The target is the bacterial gas vesicle protein GvpG.

Target sequence: MVIKGVIKIFETIIDYAEKEYYSTPAIQKKLMELNILYEEGKILKKEYEKTQDDLIERLLESRQKESDEQED

Starting antibody Fv, with VH and VL each numbered sequentially: VH: EVQLVQSGAEVKKPGASVKVSCKASGYTFTSYNMHWVRQAPGQGLEWIGGINPFTGRAFYRRKFQGRVTMTADTSTSTVYMELSSLRSEDTAVYYCARIDRKYGYSLAYWGQGTLVTVSS VL: DVQVTQSPSSLSASVGDRVTITCRSSQSLVDGDGDDDLSWYLHKPGKAPQLLIYEASNRASGVPDRFSGSGSGTDFTLTISSLQPEDFATYYCQQDGVRPETFGQGTKVEIK

Modelled complex:
């Protein structure tokens, strides 16, 4: 059974995982939303784990960009 | 080197609770989920659930829902599993285990195990 | 829940023997990427389990070449090509593609 609402939510989270321009708080919020989808059984383990890895990578990049901007 | 060091053996009475710790070292603690697996005497391995230490959120096997709580303390790089309302069937060795993305998110690193004995 | 069933439950073998253990899943373990979500573990008394094989056929780092995994879908095999004294242990398959993650009942390999 296809759940359109879950698919759209997950696609939005993937966008945050793939794009480098989102802020640290925005990425953190998506990480929490991803966890809730997995807790509720709405996504499978590899969907969850791969998207989590990408979000964490983007979070570290976002923190580095914020640090670099503060140097001057 | 990835190391997972668990707390020592526990003896409990039925109805009590137990909290097992798993201290991680050798990697970035918040980057990998931690799982818990147990083995009752004479039985195979049984998955209990896991926790995302970055968000602090946990996911549990349904049969443990309501009796298990997993938490993470990033300041000490330690994960805890608490199991309440203990029964004799909960007698087991409890392992923490960390996934590894390079191994398809399989359980690549394991703690030494913690024996929990529930007896009246 | 997805059931994974191992065969045999136990076996006795000599050093140098070829050992084969099977694992059958109640449903296909092929995930959305085309990988089989099945792992093999080695477990010795008093020790932590050790990952041997992931995604059905890939050896984990540091695992000797004598260990190999094969199969796909629902039928999987762990092979030890030339059994060594350190290989006596209980071996478990595990599926982790569908919650709850489940382990086979184990296969105890005893060295004669």
């Amino acid at each position: 059974m296809v759940i359109k609402g879950v698919i759209k939510i997950f696609e939005t989270i993937i966008d945050y995982a793939e794009k480098e321009y989102y802020s640290t708080p925005a990425i953190q919020k998506k990480l929490m939303e991803l966890n809730i989808l997995y807790e509720e059984g709405k996504i499978l383990k590899k969907e969850y784990e791969k998207t989590q890895d990408d979000l964490i990578e983007r979070l570290l990049e976002s923190r580095q960009k914020e640090s670099d901007e503060q140097e001057d | 080197e990835v190391q997972l060091v668990q707390s020592g053996a526990e003896v409990k009475k039925p109805g009590a609770s137990v909290k097992v710790s798993c201290k991680a070292s050798g990697y970035t603690f918040t980057s990998y989920n931690m799982h818990w697996v147990r083995q009752a005497p004479g039985q195979g391995l049984e998955w209990i659930g896991g926790i995302n230490p970055f968000t602090g959120r946990a996911f549990y096997r349904r049969k443990f829902q309501g009796r298990v709580t997993m938490t993470a303390d990033t300041s000490t790089s330690t994960v805890y599993m608490e199991l309440s309302s203990l029964r004799s069937e909960d007698t087991a060795v409890y392992y923490c285990a960390r996934i590894d993305r390079k191994y398809g998110y399989s359980l690549a690193y394991w703690g030494q195990g913690t024996l929990v004995t529930v007896s009246s | 829940d997805v059931q994974v069933t191992q065969s045999p439950s136990s076996l006795s073998a000599s050093v140098g023997d070829r050992v084969t253990i099977t694992c059958r899943s109640s449903q296909s373990l092929v995930d959305g990427d085309g990988d089989d979500d099945l792992s093999w573990y080695l477990h010795k008394p008093g020790k932590a389990p050790q990952l041997l094989i992931y995604e059905a056929s890939n050896r984990a780092s540091g695992v000797p070449d004598r260990f190999s995994g094969s199969g796909s879908g629902t039928d999987f095999t762990l092979t030890i090509s030339s059994l060594q004294p350190e290989d006596f242990a209980t071996y478990y398959c595990q599926q982790d593609g569908v919650r709850p993650e489940t382990f086979g009942q184990g296969t105890k390999v005893e060295i004669k």

Every structure and every change in affinity here is a prediction, with no experimental measurement behind it.

## Mutant 1: VL 35 and 37

We begin with two VL mutations, aspartate 35 to glutamate and aspartate 37 to phenylalanine. Predicted affinity falls against the starting design, our baseline. Both aspartates form salt bridges with the target's Lys46. The mutant cannot be placed reliably, so we can only infer that lengthening one acid and removing the other disturbs the negative pocket around that lysine.

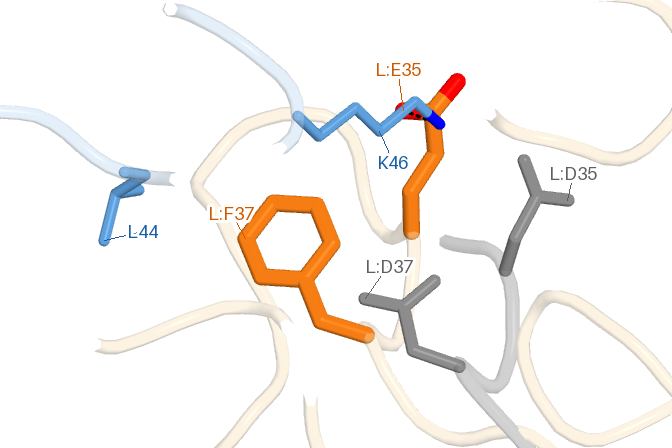
VL aspartate 35 to glutamate and aspartate 37 to phenylalanine, with old side chains gray, new ones orange, and target Leu44 and Lys46 blue. Only one of the repeated predictions is pictured each time, with dashes for its possible hydrogen bonds; a bond that most other predictions lack is treated as absent in the text.

## Mutant 2: VH 105

Next comes VH tyrosine 105 to histidine, and predicted affinity falls sharply. This CDR-H3 tyrosine lies against target Glu49 and Lys50, hydrogen-bonds to Asp53, and reaches Lys45 through its backbone. Histidine may be too small to cover that surface, though its own placement is uncertain.

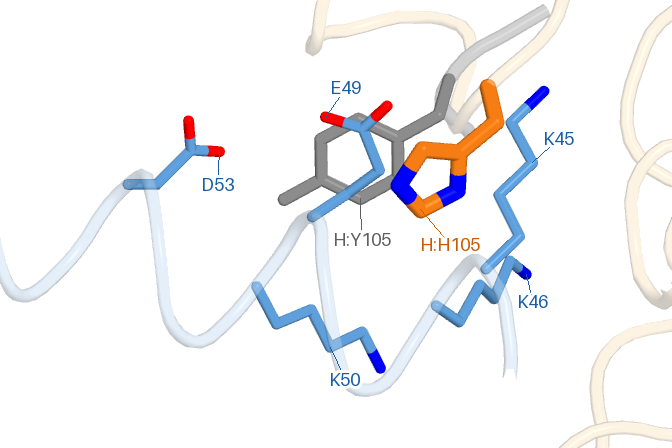
VH tyrosine 105 to histidine, overlaid on the earlier pose, with target Lys45, Glu49, Lys50 and Asp53.

## Mutant 3: VH 55 and 58

Changing VH threonine 55 to asparagine and alanine 58 to valine brings a large fall in predicted affinity. The threonine nestles against target Leu31, Met32 and Asn35, while the alanine only grazes Glu39. No dependable structure emerges. A more polar amide may suit that greasy patch poorly, but either mutation could be responsible.

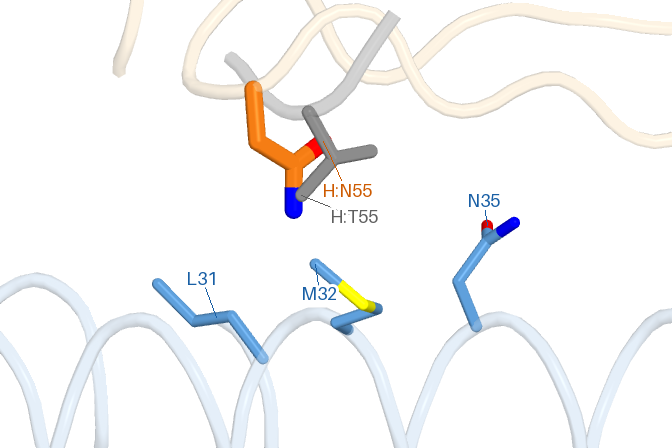
VH threonine 55 to asparagine, beside target Leu31, Met32 and Asn35.

## Mutant 4: VH 59

Now we add just a hydroxyl, VH phenylalanine 59 to tyrosine. Predicted affinity falls. The ring keeps its contact with target Tyr38 and also reaches Glu39 and Tyr48, but VH Asn33 loses its hydrogen bond to target Glu49. Extra contact in one place may come at a cost in another.

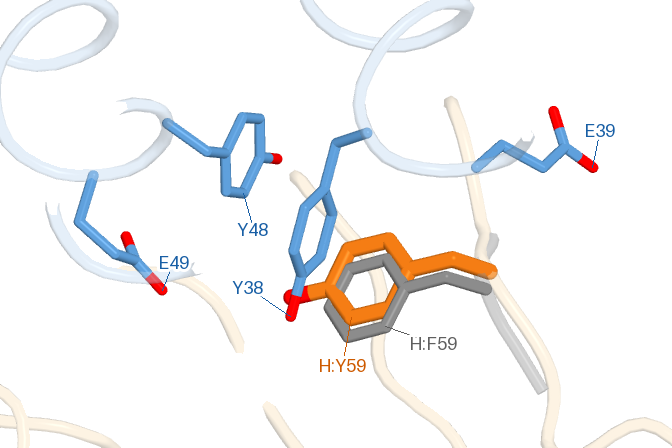
VH phenylalanine 59 to tyrosine, with target Tyr38, Glu39, Tyr48 and Glu49.

## Mutant 5: VH 57 and VL 101

With VH arginine 57 to glycine and VL glutamate 101 to serine, predicted affinity falls. The arginine runs along target Met32 and Asn35 and pairs with Glu39, while the glutamate pairs with target Lys45. Neither replacement can form a salt bridge, a plausible cause, although the mutant's geometry is unresolved.

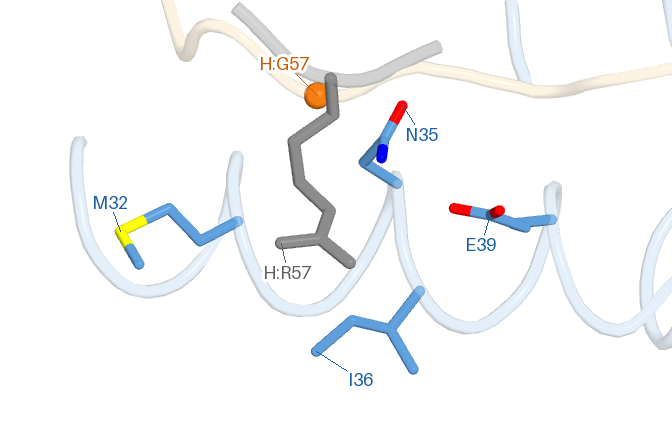
VH arginine 57 to glycine, near target Met32, Asn35 and Glu39.

## Mutant 6: VH 57

Take VH arginine 57 to leucine on its own. Predicted affinity rises, and this becomes the baseline. Leucine gives up the salt bridge to target Glu39 and settles against Leu31, Met32 and Asn35. New hydrogen bonds appear nearby, from the VH Ala58 backbone to target Asn35, and from the VH Tyr60 backbone and VH Gln65 to target Glu39.

There are losses too: VH Phe54 leaves target Leu31, and VH Tyr105 lets go of target Lys50 and Asp53. A nonpolar side chain on a largely nonpolar patch, along with the new bonds, seems to outweigh them.

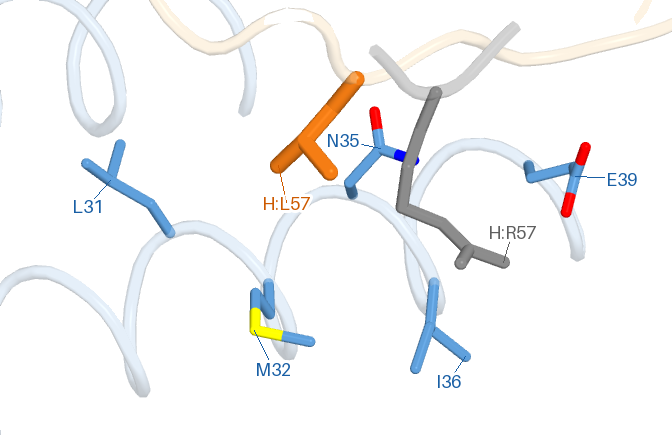
VH arginine 57 to leucine, with target Leu31, Met32, Asn35 and Glu39.

## Mutant 7: VH 57 and 99

Here we combine VH leucine 57 to glycine with VH isoleucine 99 to leucine, and predicted affinity falls. Glycine retains only a glancing contact with target Asn35, and the backbone bonds from VH Ala58 and Tyr60 disappear. VH Leu99 meets target Glu49 and VH Tyr105 recovers its earlier contacts, apparently without making up the difference. Both glycine mutants suggest that VH 57 needs a side chain, though neither isolates it.

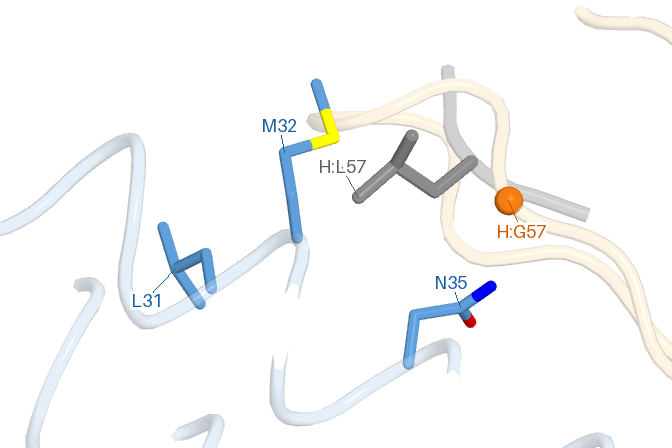
VH leucine 57 to glycine, facing target Leu31, Met32 and Asn35.

## Mutant 8: VL 96

In CDR-L3, VL aspartate 96 to threonine makes predicted affinity fall steeply. The aspartate forms a salt bridge with target Lys45, whereas neutral threonine makes a backbone hydrogen bond to target Lys50. VL Glu101 also loses its bridge to Lys45, and VH Gln65 its bond to target Glu39. This charge may help hold the whole antibody in register.

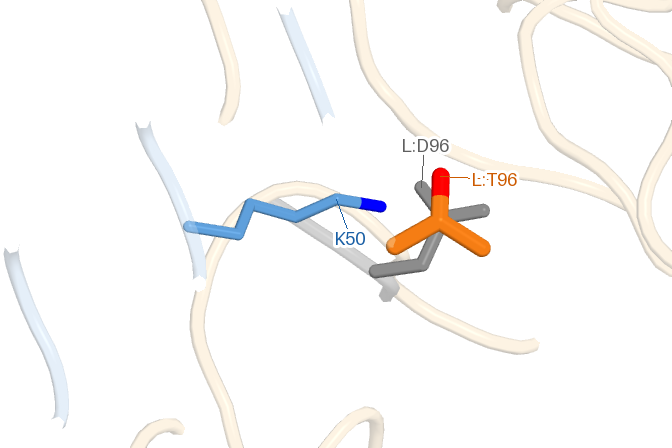
VL aspartate 96 to threonine near target Lys50, with the old binder overlaid on the new pose.

## Mutant 9: VH 33 and 58

The next pair is VH asparagine 33 to aspartate and alanine 58 to tyrosine. The result is a fall in predicted affinity. VH 33 trades a hydrogen bond to target Tyr48 for one to Gln52, and puts a negative charge beside Glu49. VH 58 keeps its backbone bond to target Asn35. Charge repulsion or the tyrosine's bulk could be the cost, and this pair cannot separate them.

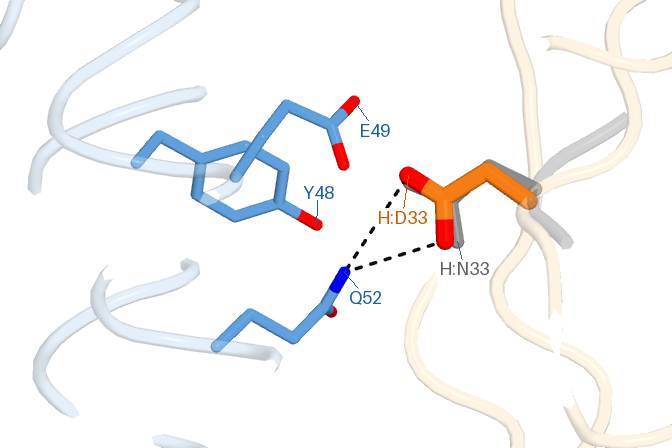
VH asparagine 33 to aspartate, among target Tyr48, Glu49 and Gln52.

## Mutant 10: VH 105

What about VH tyrosine 105 to phenylalanine? Predicted affinity falls a long way, and no trustworthy complex forms in the model. In this baseline the tyrosine rests on target Lys46 and Glu49, with a backbone bond to Lys45. Phenylalanine could in principle do all of that, so the contacts don't explain the loss.

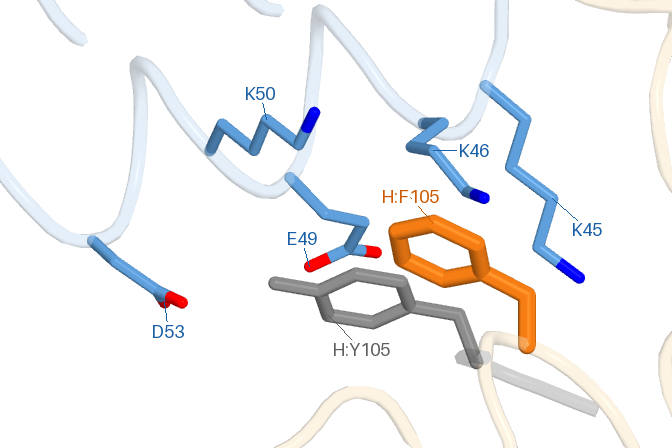
VH tyrosine 105 to phenylalanine, with target Lys45, Lys46, Glu49 and Asp53.

## Mutant 11: VH 54 and VL 97

We now pair VH phenylalanine 54 to leucine with VL glycine 97 to leucine. Predicted affinity rises, and both mutations join the baseline. The phenylalanine spans target Ile56, Leu59 and Leu60, and its replacement keeps only Ile56. But where the glycine hardly reaches the target, VL Leu97 leans on Leu44 and makes a backbone-to-backbone hydrogen bond with Lys45.

Meanwhile, VH Arg101 presses against target Asp53, and VH Tyr105 regains target Lys50 and Asp53. The added hydrophobic contact in VL is an attractive explanation, but neither mutation is tested alone.

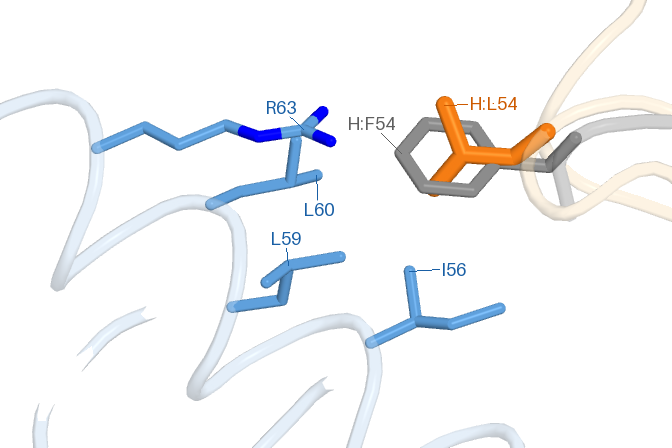
VH phenylalanine 54 to leucine, beside target Ile56, Leu59, Leu60 and Arg63.

## Mutant 12: VH 105

VH tyrosine 105 to arginine gives a severe fall in predicted affinity. The tyrosine now lies across target Lys46, Glu49 and Lys50, with hydrogen bonds to Lys45 and Asp53. We have no reliable position for the arginine, but exchanging a flat ring for a positive charge among those lysines is probably unfavorable.

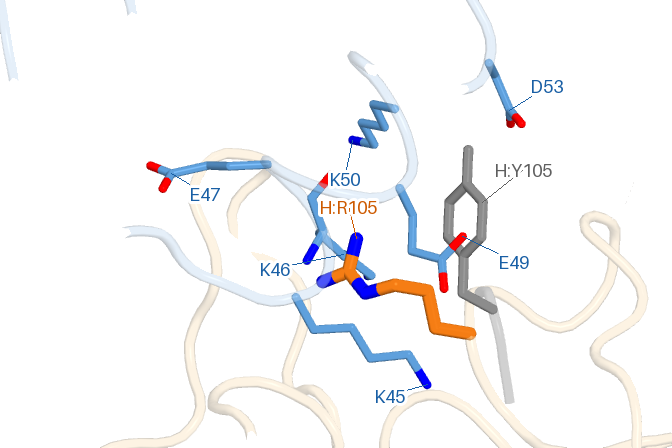
VH tyrosine 105 to arginine, overlaid on the earlier pose, with target Lys45, Lys46, Glu49, Lys50 and Asp53.

## Mutant 13: VH 54 and 105

When VH leucine 54 to valine accompanies VH tyrosine 105 to phenylalanine, predicted affinity falls sharply. Valine still touches target Ile56, and phenylalanine preserves the tyrosine's contacts except the hydrogen bond to target Asp53. VH Asn33 also loses its bond to target Glu49. Together with mutant 10, this points to the hydroxyl, although the Asp53 bond cannot be the whole story, since that earlier baseline lacks it.

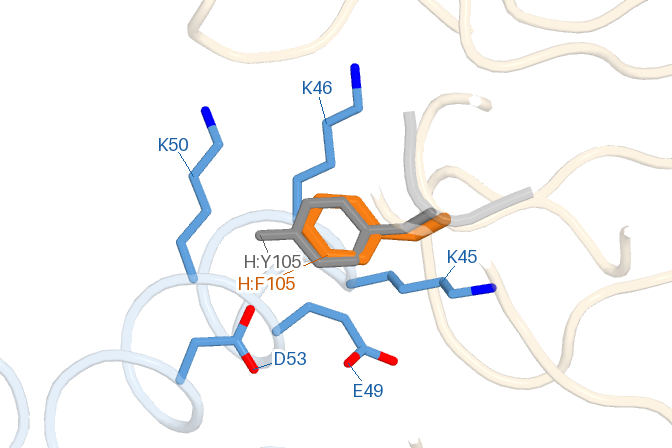
VH tyrosine 105 to phenylalanine, among target Lys45, Lys46, Glu49, Lys50 and Asp53.

## Mutant 14: VH 33 and 54

Two aromatic residues come in with VH asparagine 33 to tyrosine and leucine 54 to tryptophan. Predicted affinity falls by a wide margin. The asparagine hydrogen-bonds to target Glu49 and Gln52, and the leucine sits on target Ile56. Crowding at either site is plausible, but the modelled complex is too uncertain to show it.

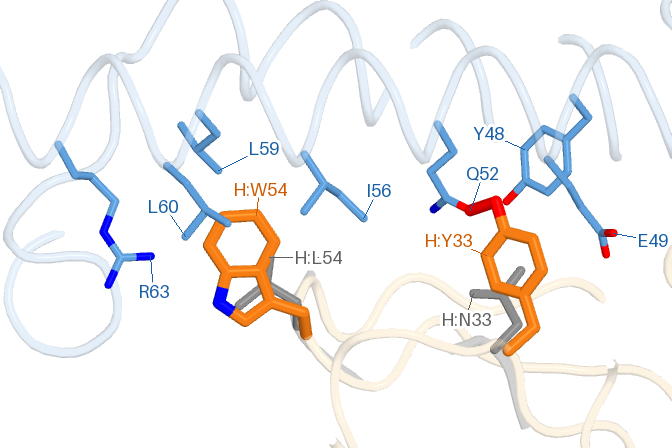
VH asparagine 33 to tyrosine and leucine 54 to tryptophan, with target Glu49, Gln52, Ile56 and Leu60.

## Mutant 15: VL 35

VL aspartate 35 to isoleucine leaves predicted affinity about level, and the baseline keeps its aspartate. The salt bridge to target Lys46 dwindles to a faint touch. That bridge appears dispensable, perhaps because VL Asp31, Asp37 and Glu55 also engage the same lysine.

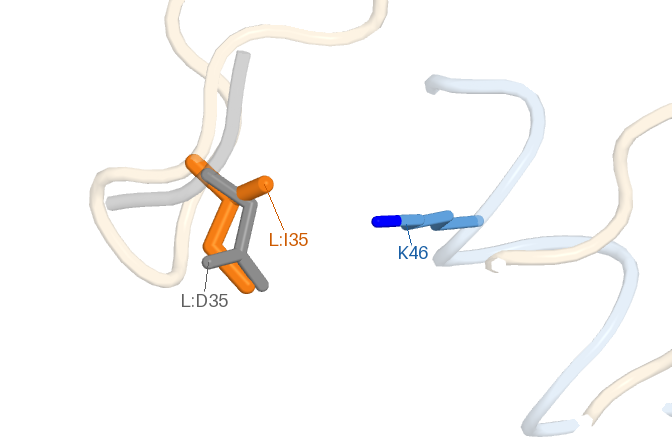
VL aspartate 35 to isoleucine, next to target Lys46.

## Mutant 16: VH 33 and VL 99

With VH asparagine 33 to aspartate and VL arginine 99 to valine, predicted affinity rises, and we carry both forward. Valine stays against target Tyr38 and Glu39 without the arginine's hydrogen bond to the Glu39 backbone, and neighboring VL Val98 gains contact with target Gly41. VH Asp33 keeps the bond to target Gln52, but now faces Glu49 as a like charge.

Elsewhere, VH Asn52 loses its bond to target Gln52, and VH Arg101 and Tyr105 lose packing against target Asp53 and Lys50, respectively. The contacts don't readily explain the gain. Since the same aspartate accompanies a fall in mutant 9, the valine may be what helps, but the baselines differ and nothing isolates it.

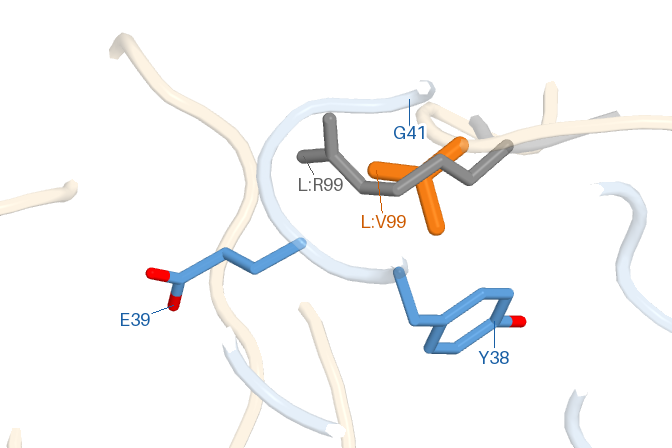
VL arginine 99 to valine, with target Tyr38, Glu39 and Gly41.

## What the target wants

Mutant 16 is the best design overall, with predicted affinity far above the start and a confidently modelled interface. It carries VH Asp33, Leu54 and Leu57, together with VL Leu97 and Val99.

Final sequence: VH: EVQLVQSGAEVKKPGASVKVSCKASGYTFTSYDMHWVRQAPGQGLEWIGGINPLTGLAFYRRKFQGRVTMTADTSTSTVYMELSSLRSEDTAVYYCARIDRKYGYSLAYWGQGTLVTVSS VL: DVQVTQSPSSLSASVGDRVTITCRSSQSLVDGDGDDDLSWYLHKPGKAPQLLIYEASNRASGVPDRFSGSGSGTDFTLTISSLQPEDFATYYCQQDLVVPETFGQGTKVEIK

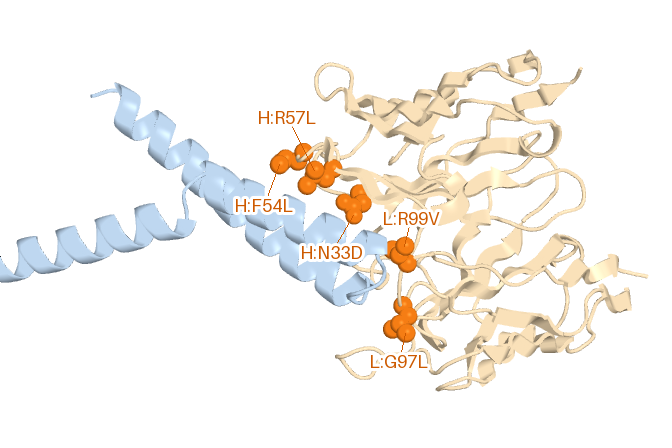
The whole final complex, with the target pale blue, the binder pale orange, and side chains that differ from the start as orange spheres.

The predictions favor an acidic VL surface facing the target's lysines. VL Asp96 and Glu101 hold Lys45, and VL Asp31, Asp37 and Glu55 surround Lys46. Tested singly, VL Asp96 looks critical, while VL Asp35 can be spared. They also favor tyrosine at VH 105, where histidine, phenylalanine and arginine are all costly.

Around that charged center, they favor moderately sized aliphatic side chains: VH Leu57 on target Leu31 and Met32, VH Leu54 on Ile56 and Leu60, VL Leu97 on Leu44, and VL Val99 on Tyr38. Of these, only VH Leu57 is supported by a single mutation. Finally, the predictions favor keeping VH Thr55 and Phe59, and avoiding glycine at VH 57, large aromatics at VH 33 and 54 together, and loss of the negative charge that meets the target's Lys45.